# Mutating a nanobody against prefoldin subunit beta

Target, prefoldin subunit beta: MEMDQETQAKIQELQSYEQNLQALLMQKQAFQMELSETENALKEITSSNEDVFKIVGNIMIKSDKNKIEEDLRKKKDLMDLRLKSIEKQEADLAKQADELKKEVMKKIK

Starting nanobody: QVQLQESGGGLVQAGGSLRLSCAASGSTFREIIRGWYRQAPGKEREQVAGIASSGSTIYADSVKGRFTISRDNDTVYLQMNSLKPEDTAVYYCAAEVLDVGVGGVSITYWGQGTQVTVSS

The site lay on two helical stretches of the target, one around Asn20 and Gln27, the other from Leu81 to Gln89. The nanobody met it with all three binding loops, CDR1, CDR2 and CDR3. Residues are numbered sequentially along each chain, without an antibody numbering scheme.

All structures and outcomes here were computed, not measured in an assay. Each trial was built on and compared with the parent sequence, meaning the best design up to that point.

## Trial 1: R30G and I32L

With R30G and I32L in CDR1, the binding outlook was likely positive. Arg30 had hydrogen-bonded to target Asn20, whereas Gly30 bonded through its backbone to target Gln89, and neighbouring Phe29 settled against target Asn20 and Leu24. Leu32 kept isoleucine's contact with target Arg82 and backbone bond to Ser85, and added the hydrophobic Phe31 and Ile86.

A more flexible loop may have seated its nonpolar groups better, though neither mutation could be credited alone. Both entered the parent sequence.

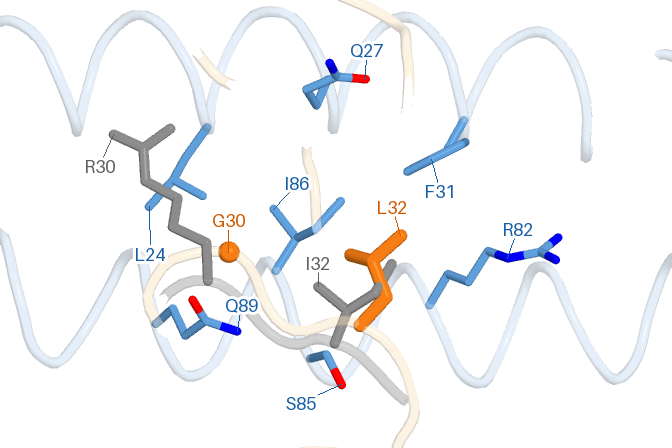
R30G and I32L near target Leu24, Phe31, Ile86 and Gln89, with old side chains gray, new ones orange and target residues blue. Throughout, dashed lines are the polar contacts of just the one model drawn; a bond that most other predictions lack is treated as absent in the text.

## Trial 2: S56R

The binder received S56R in CDR2, and the predicted outcome was a decline. Ser56 had only grazed target Leu81 and Lys84. Arginine lay against Leu81, but may have brought its positive charge too close to Lys84. Serine stayed.

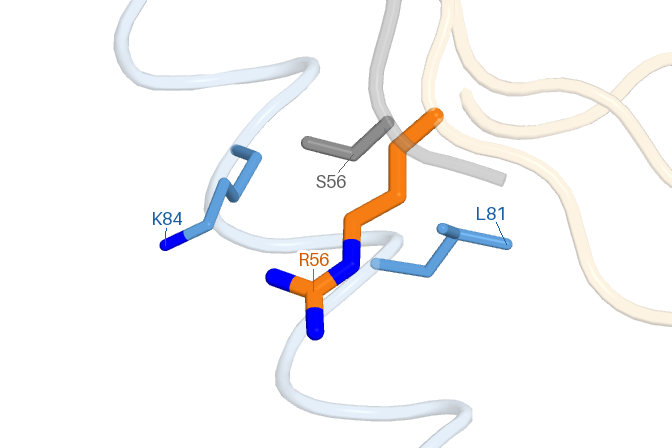
S56R with target Leu81 and Lys84.

## Trial 3: F29T and G30P

With F29T and G30P in CDR1, binding was likely to be poorer. Threonine lost the ring's contacts with target Asn20 and Leu24. Proline, which is rigid and has no backbone NH, lost the hydrogen bond to target Gln89. Either loss could have mattered, and the pair was dropped.

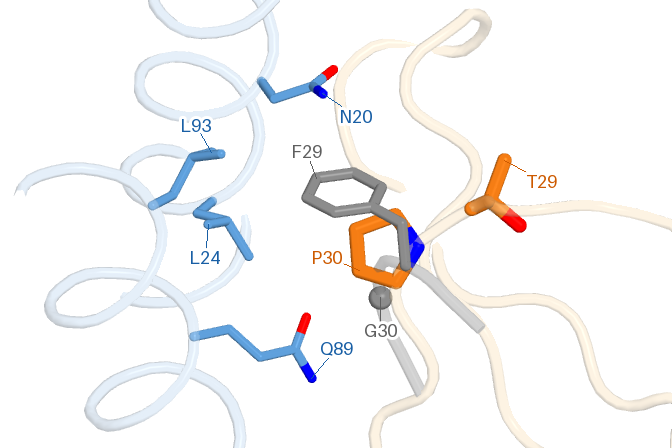
F29T and G30P with target Asn20, Leu24 and Gln89.

## Trial 4: I58L

After I58L in CDR2, predicted affinity was maintained. Both isomers rested against target Leu78 and Leu81, suggesting that this hydrophobic patch was indifferent to where the side chain branched. The parent sequence kept isoleucine.

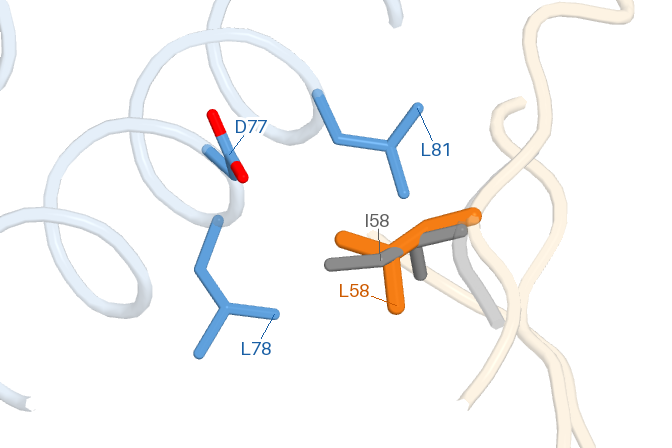
I58L with target Leu78 and Leu81.

## Trial 5: V100F

On this prediction, V100F in CDR3 made binding stronger. Valine had just brushed target Ala23, while phenylalanine spread across Ala23, Leu24 and Gln27. The larger ring probably buried helix surface that valine could not reach. V100F joined the parent sequence.

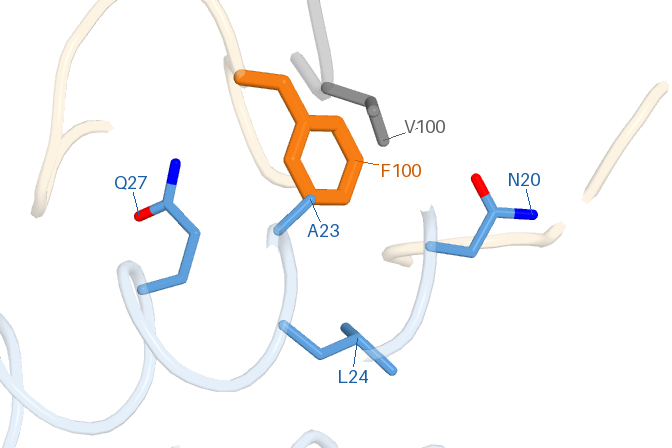
V100F with target Ala23, Leu24 and Gln27.

## Trial 6: S53L and S54D

The variant with S53L and S54D in CDR2 showed essentially unchanged predicted binding. Leu53 kept the backbone bond to target Ser85 and traded serine's hydrogen bond to Gln89 for packing against Lys88 and Gln89, perhaps an even exchange. Asp54 touched target Lys84 as serine had, without forming a salt bridge. Neither was kept.

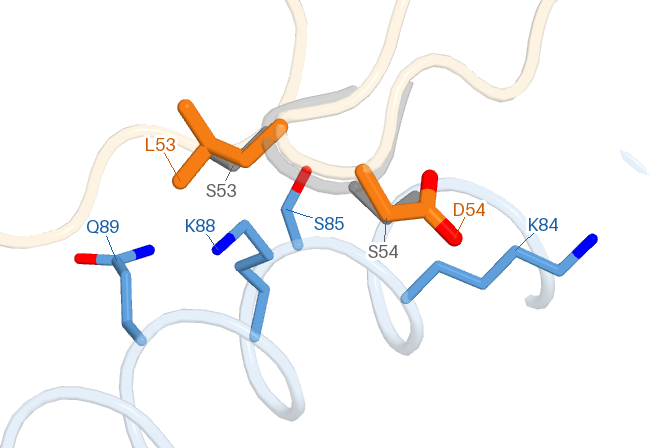
S53L and S54D with target Lys84, Ser85, Lys88 and Gln89.

## Trial 7: T28P and L32F

For T28P and L32F in CDR1, the predicted outlook was strongly negative. Pro28 lost threonine's faint contact with target Gln89. Phe32 still met target Phe31 and Ile86 but exchanged Arg82 for Gln27, and binder Ser53 lost its backbone bond to target Ser85. An oversized ring or a stiffened loop may have shifted the fit. Both were discarded.

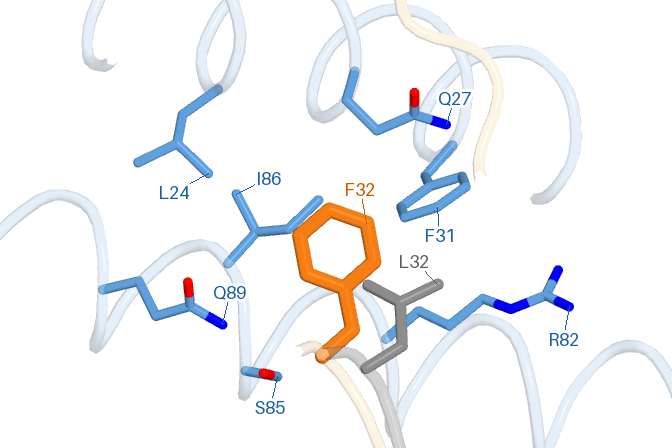
L32F with target Gln27, Phe31, Arg82 and Ile86.

## Trial 8: S54D and S106L

Making S54D in CDR2 and S106L in CDR3 brought no real change in predicted binding. Position 54 moved from target Lys84 to Lys88, and Leu106 reached target Phe31 and Arg82 where serine had made no lasting contact. However, binder Phe29 left target Asn20 and Leu24 for Leu93, and Gly30 lost its backbone bond. Gains and losses may have cancelled, and the parent sequence stood.

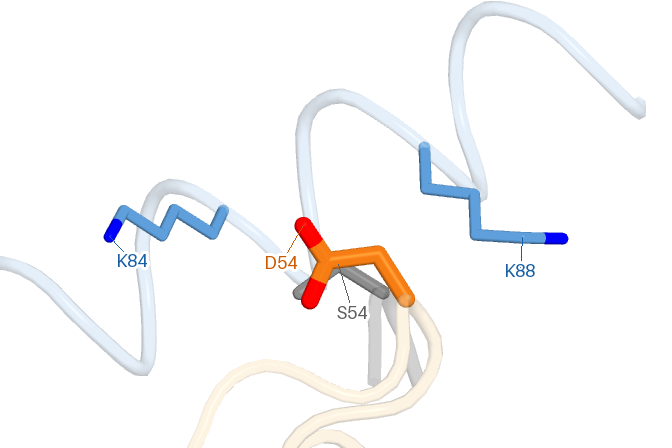
S54D with target Lys84 and Lys88.

## Trial 9: I58A

With I58A in CDR2, binding was expected to be poorer. Alanine still touched target Leu81 but no longer reached Leu78. Since leucine had been tolerated, the position seemed to need enough hydrophobic bulk to span both. Isoleucine was retained.

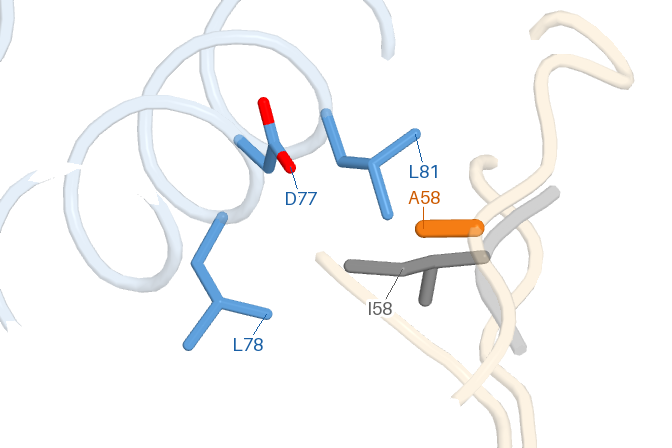
I58A with target Leu78 and Leu81.

## Trial 10: I33S and E96T

After I33S in CDR1 and E96T in CDR3, predicted affinity worsened sharply. The variant could not be placed reliably on the target, so its contacts were unknown. In the parent sequence, Ile33 had lain against target Leu81 and Arg82, and Glu96 had formed a salt bridge with Arg82. Removing both hydrophobic cover and an opposite charge around that arginine was a plausible cause. The pair was rejected.

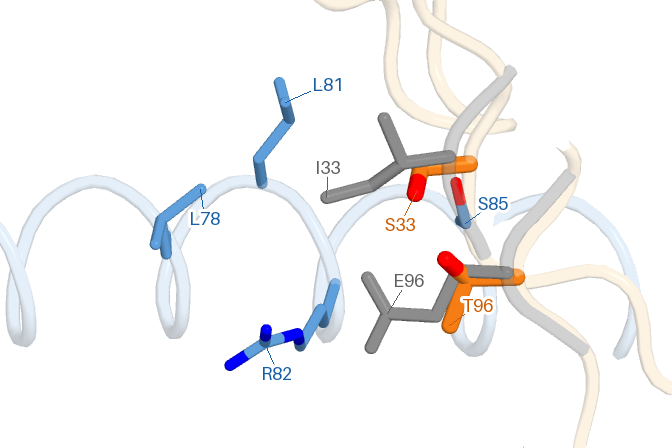
I33S and E96T laid onto the parent sequence's pose, with target Leu81 and Arg82.

## Trial 11: L32Q

By prediction, L32Q in CDR1 made binding much weaker. Glutamine added hydrogen bonds to target Ser85, Gln89 and the Ile86 backbone, but gave up leucine's packing against Phe31, Arg82 and Ile86. Polar groups must shed water to pair up, so the new bonds probably could not repay the lost hydrophobic burial. Leucine stayed.

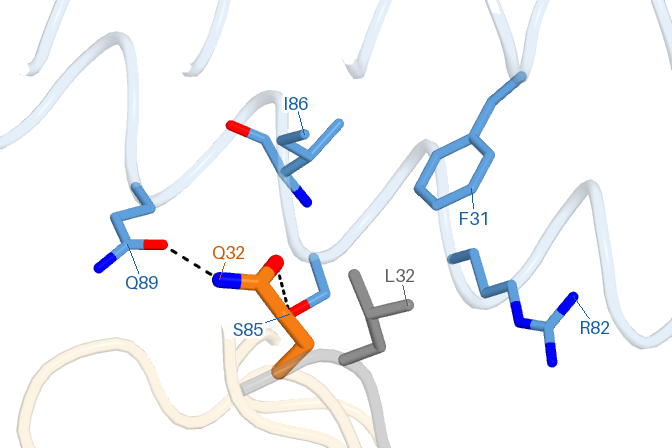
L32Q with target Phe31, Ser85, Ile86 and Gln89.

## Trial 12: F29S and I33V

The variant with F29S and I33V in CDR1 showed reduced predicted binding. Ser29 lost hold of target Asn20 and Leu24, whereas Val33 preserved isoleucine's contacts with target Leu81 and Arg82 and added Leu78. The missing ring looked the likelier cause, although the mutations were not separated. Neither was adopted.

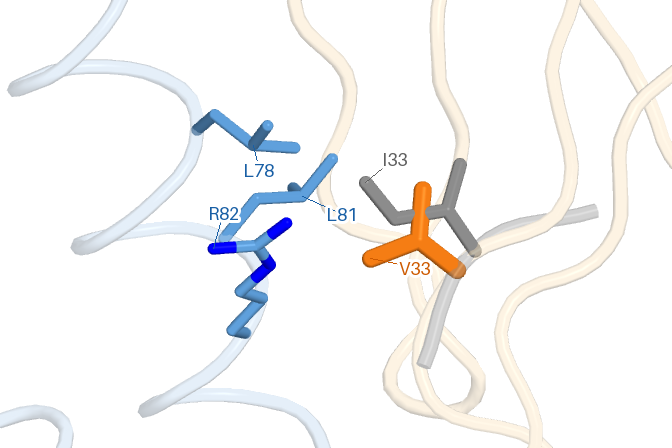
I33V with target Leu78, Leu81 and Arg82.

## Trial 13: E96A and F100L

With E96A and F100L in CDR3, the binding outlook was likely very negative. No dependable bound arrangement emerged. Alanine could not supply Glu96's salt bridge to target Arg82, and leucine offered less surface than the ring that had covered target Ala23, Leu24 and Gln27. The echo of trial 10 pointed to Glu96, but it was never mutated alone. The parent sequence was unchanged.

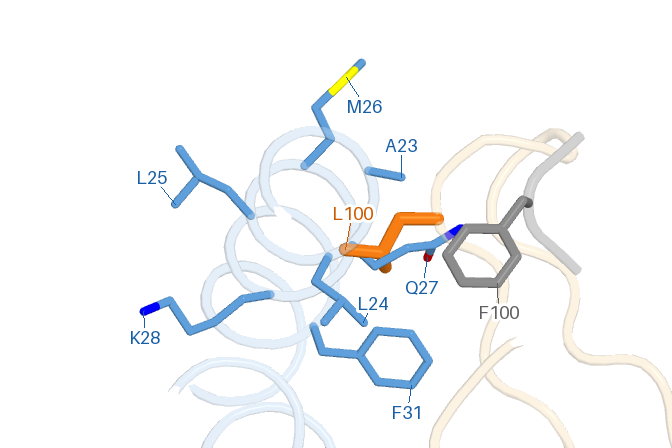
F100L laid onto the parent sequence's pose, with target Ala23, Leu24 and Gln27.

## Trial 14: L32F and V102W

The binder received L32F in CDR1 and V102W in CDR3, and the predicted outcome was a steep decline. Phe32 kept leucine's contact with target Phe31 but lost Arg82 and Ile86. Val102 had skimmed target Gln27, and tryptophan found no stable partner. As in trial 7, binder Ser53 lost its backbone bond to target Ser85, hinting that a ring at position 32 disturbed the fit. Both were dropped.

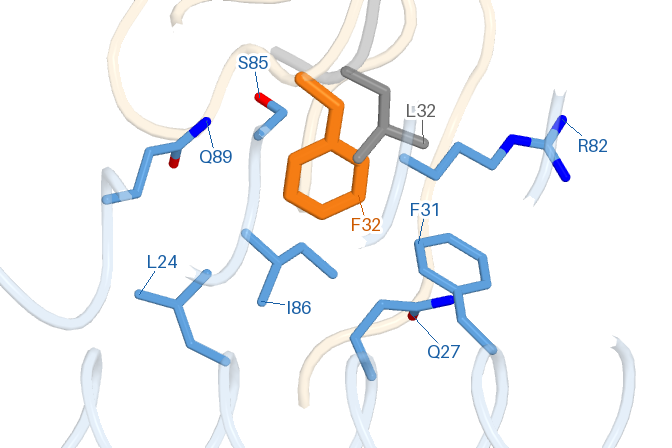
L32F with target Phe31, Arg82, Ser85 and Ile86.

## Trial 15: T57A and L98Y

With T57A in CDR2 and L98Y in CDR3, binding was likely to be poorer. Position 57 stayed at the fringe of target Leu81. Tyr98 retained leucine's contacts with target Gln27 and Phe31 but lost Ile86, and binder Asp99 and Gly104 lost their backbone bonds to Gln27. The bulkier tyrosine may have displaced the loop. The pair was set aside.

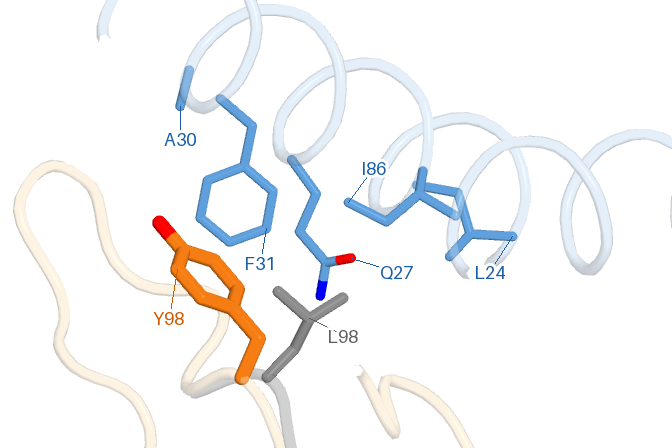
L98Y with target Gln27, Phe31 and Ile86.

## Trial 16: F29A

After F29A in CDR1, predicted affinity fell steeply. Alanine lost the contacts with target Asn20 and Leu24, while binder Gly30 let go of target Gln89 and Leu32 of target Arg82. This single mutation suggested that the ring both covered the helix and positioned the loop. The contacts did not explain why the threonine and serine variants had suffered less. Phenylalanine was retained.

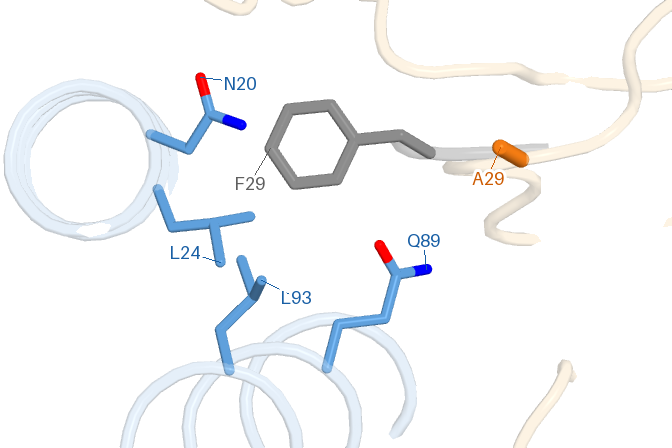
F29A with target Asn20, Leu24 and Gln89.

## Trial 17: F29L and S53A

On this prediction, F29L in CDR1 with S53A in CDR2 made binding weaker. Leu29 reached target Asn20 but not Leu24. Ala53 kept the backbone bond to target Ser85 and touched Lys88, but lost serine's hydrogen bond to Gln89. Trial 6 had tolerated losing that bond, so the smaller side chain at position 29 seemed the likelier cause. Neither was carried forward.

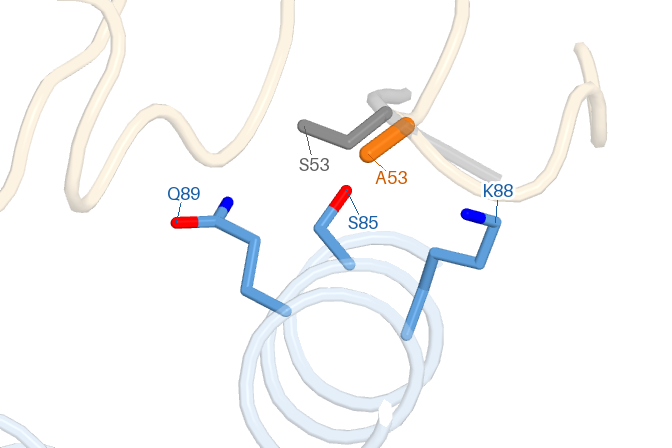
S53A with target Ser85, Lys88 and Gln89.

## The final design

The best design came from trial 5 and carried R30G, I32L and V100F. It was predicted to bind far better than the starting nanobody, with moderate confidence in the modelled interface.

Final nanobody: QVQLQESGGGLVQAGGSLRLSCAASGSTFGELIRGWYRQAPGKEREQVAGIASSGSTIYADSVKGRFTISRDNDTVYLQMNSLKPEDTAVYYCAAEVLDFGVGGVSITYWGQGTQVTVSS

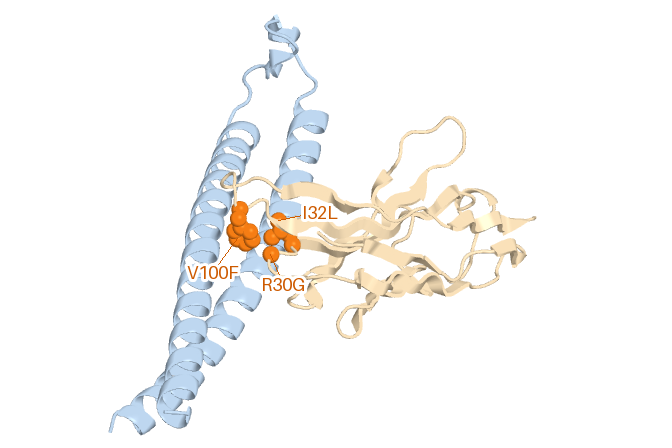
The final complex, with the target pale blue, the binder pale orange and side chains that differ from the start shown as orange spheres.

## What this target wants from a binder

The predictions favored hydrophobic side chains of the right size on both helices. Aromatic rings suited binder positions 29 and 100, covering the target from Asn20 to Gln27. Leucine suited positions 32 and 98, against target Phe31 and Ile86, and isoleucine or leucine at 58 spanned target Leu78 and Leu81.

The favored design also held target Arg82 with binder Ile33 and the acidic Glu96, and used Gly30's backbone to bond with target Gln89, though these positions were only tested in pairs. Binder positions 53, 54 and 106 appeared more tolerant.

The predictions argued against shrinking binder residues 29 or 58, placing glutamine at 32 or adding arginine at 56. More tentatively, they disfavored aromatic rings at 32 or 98, proline at 28 or 30, and removing the charge at 96.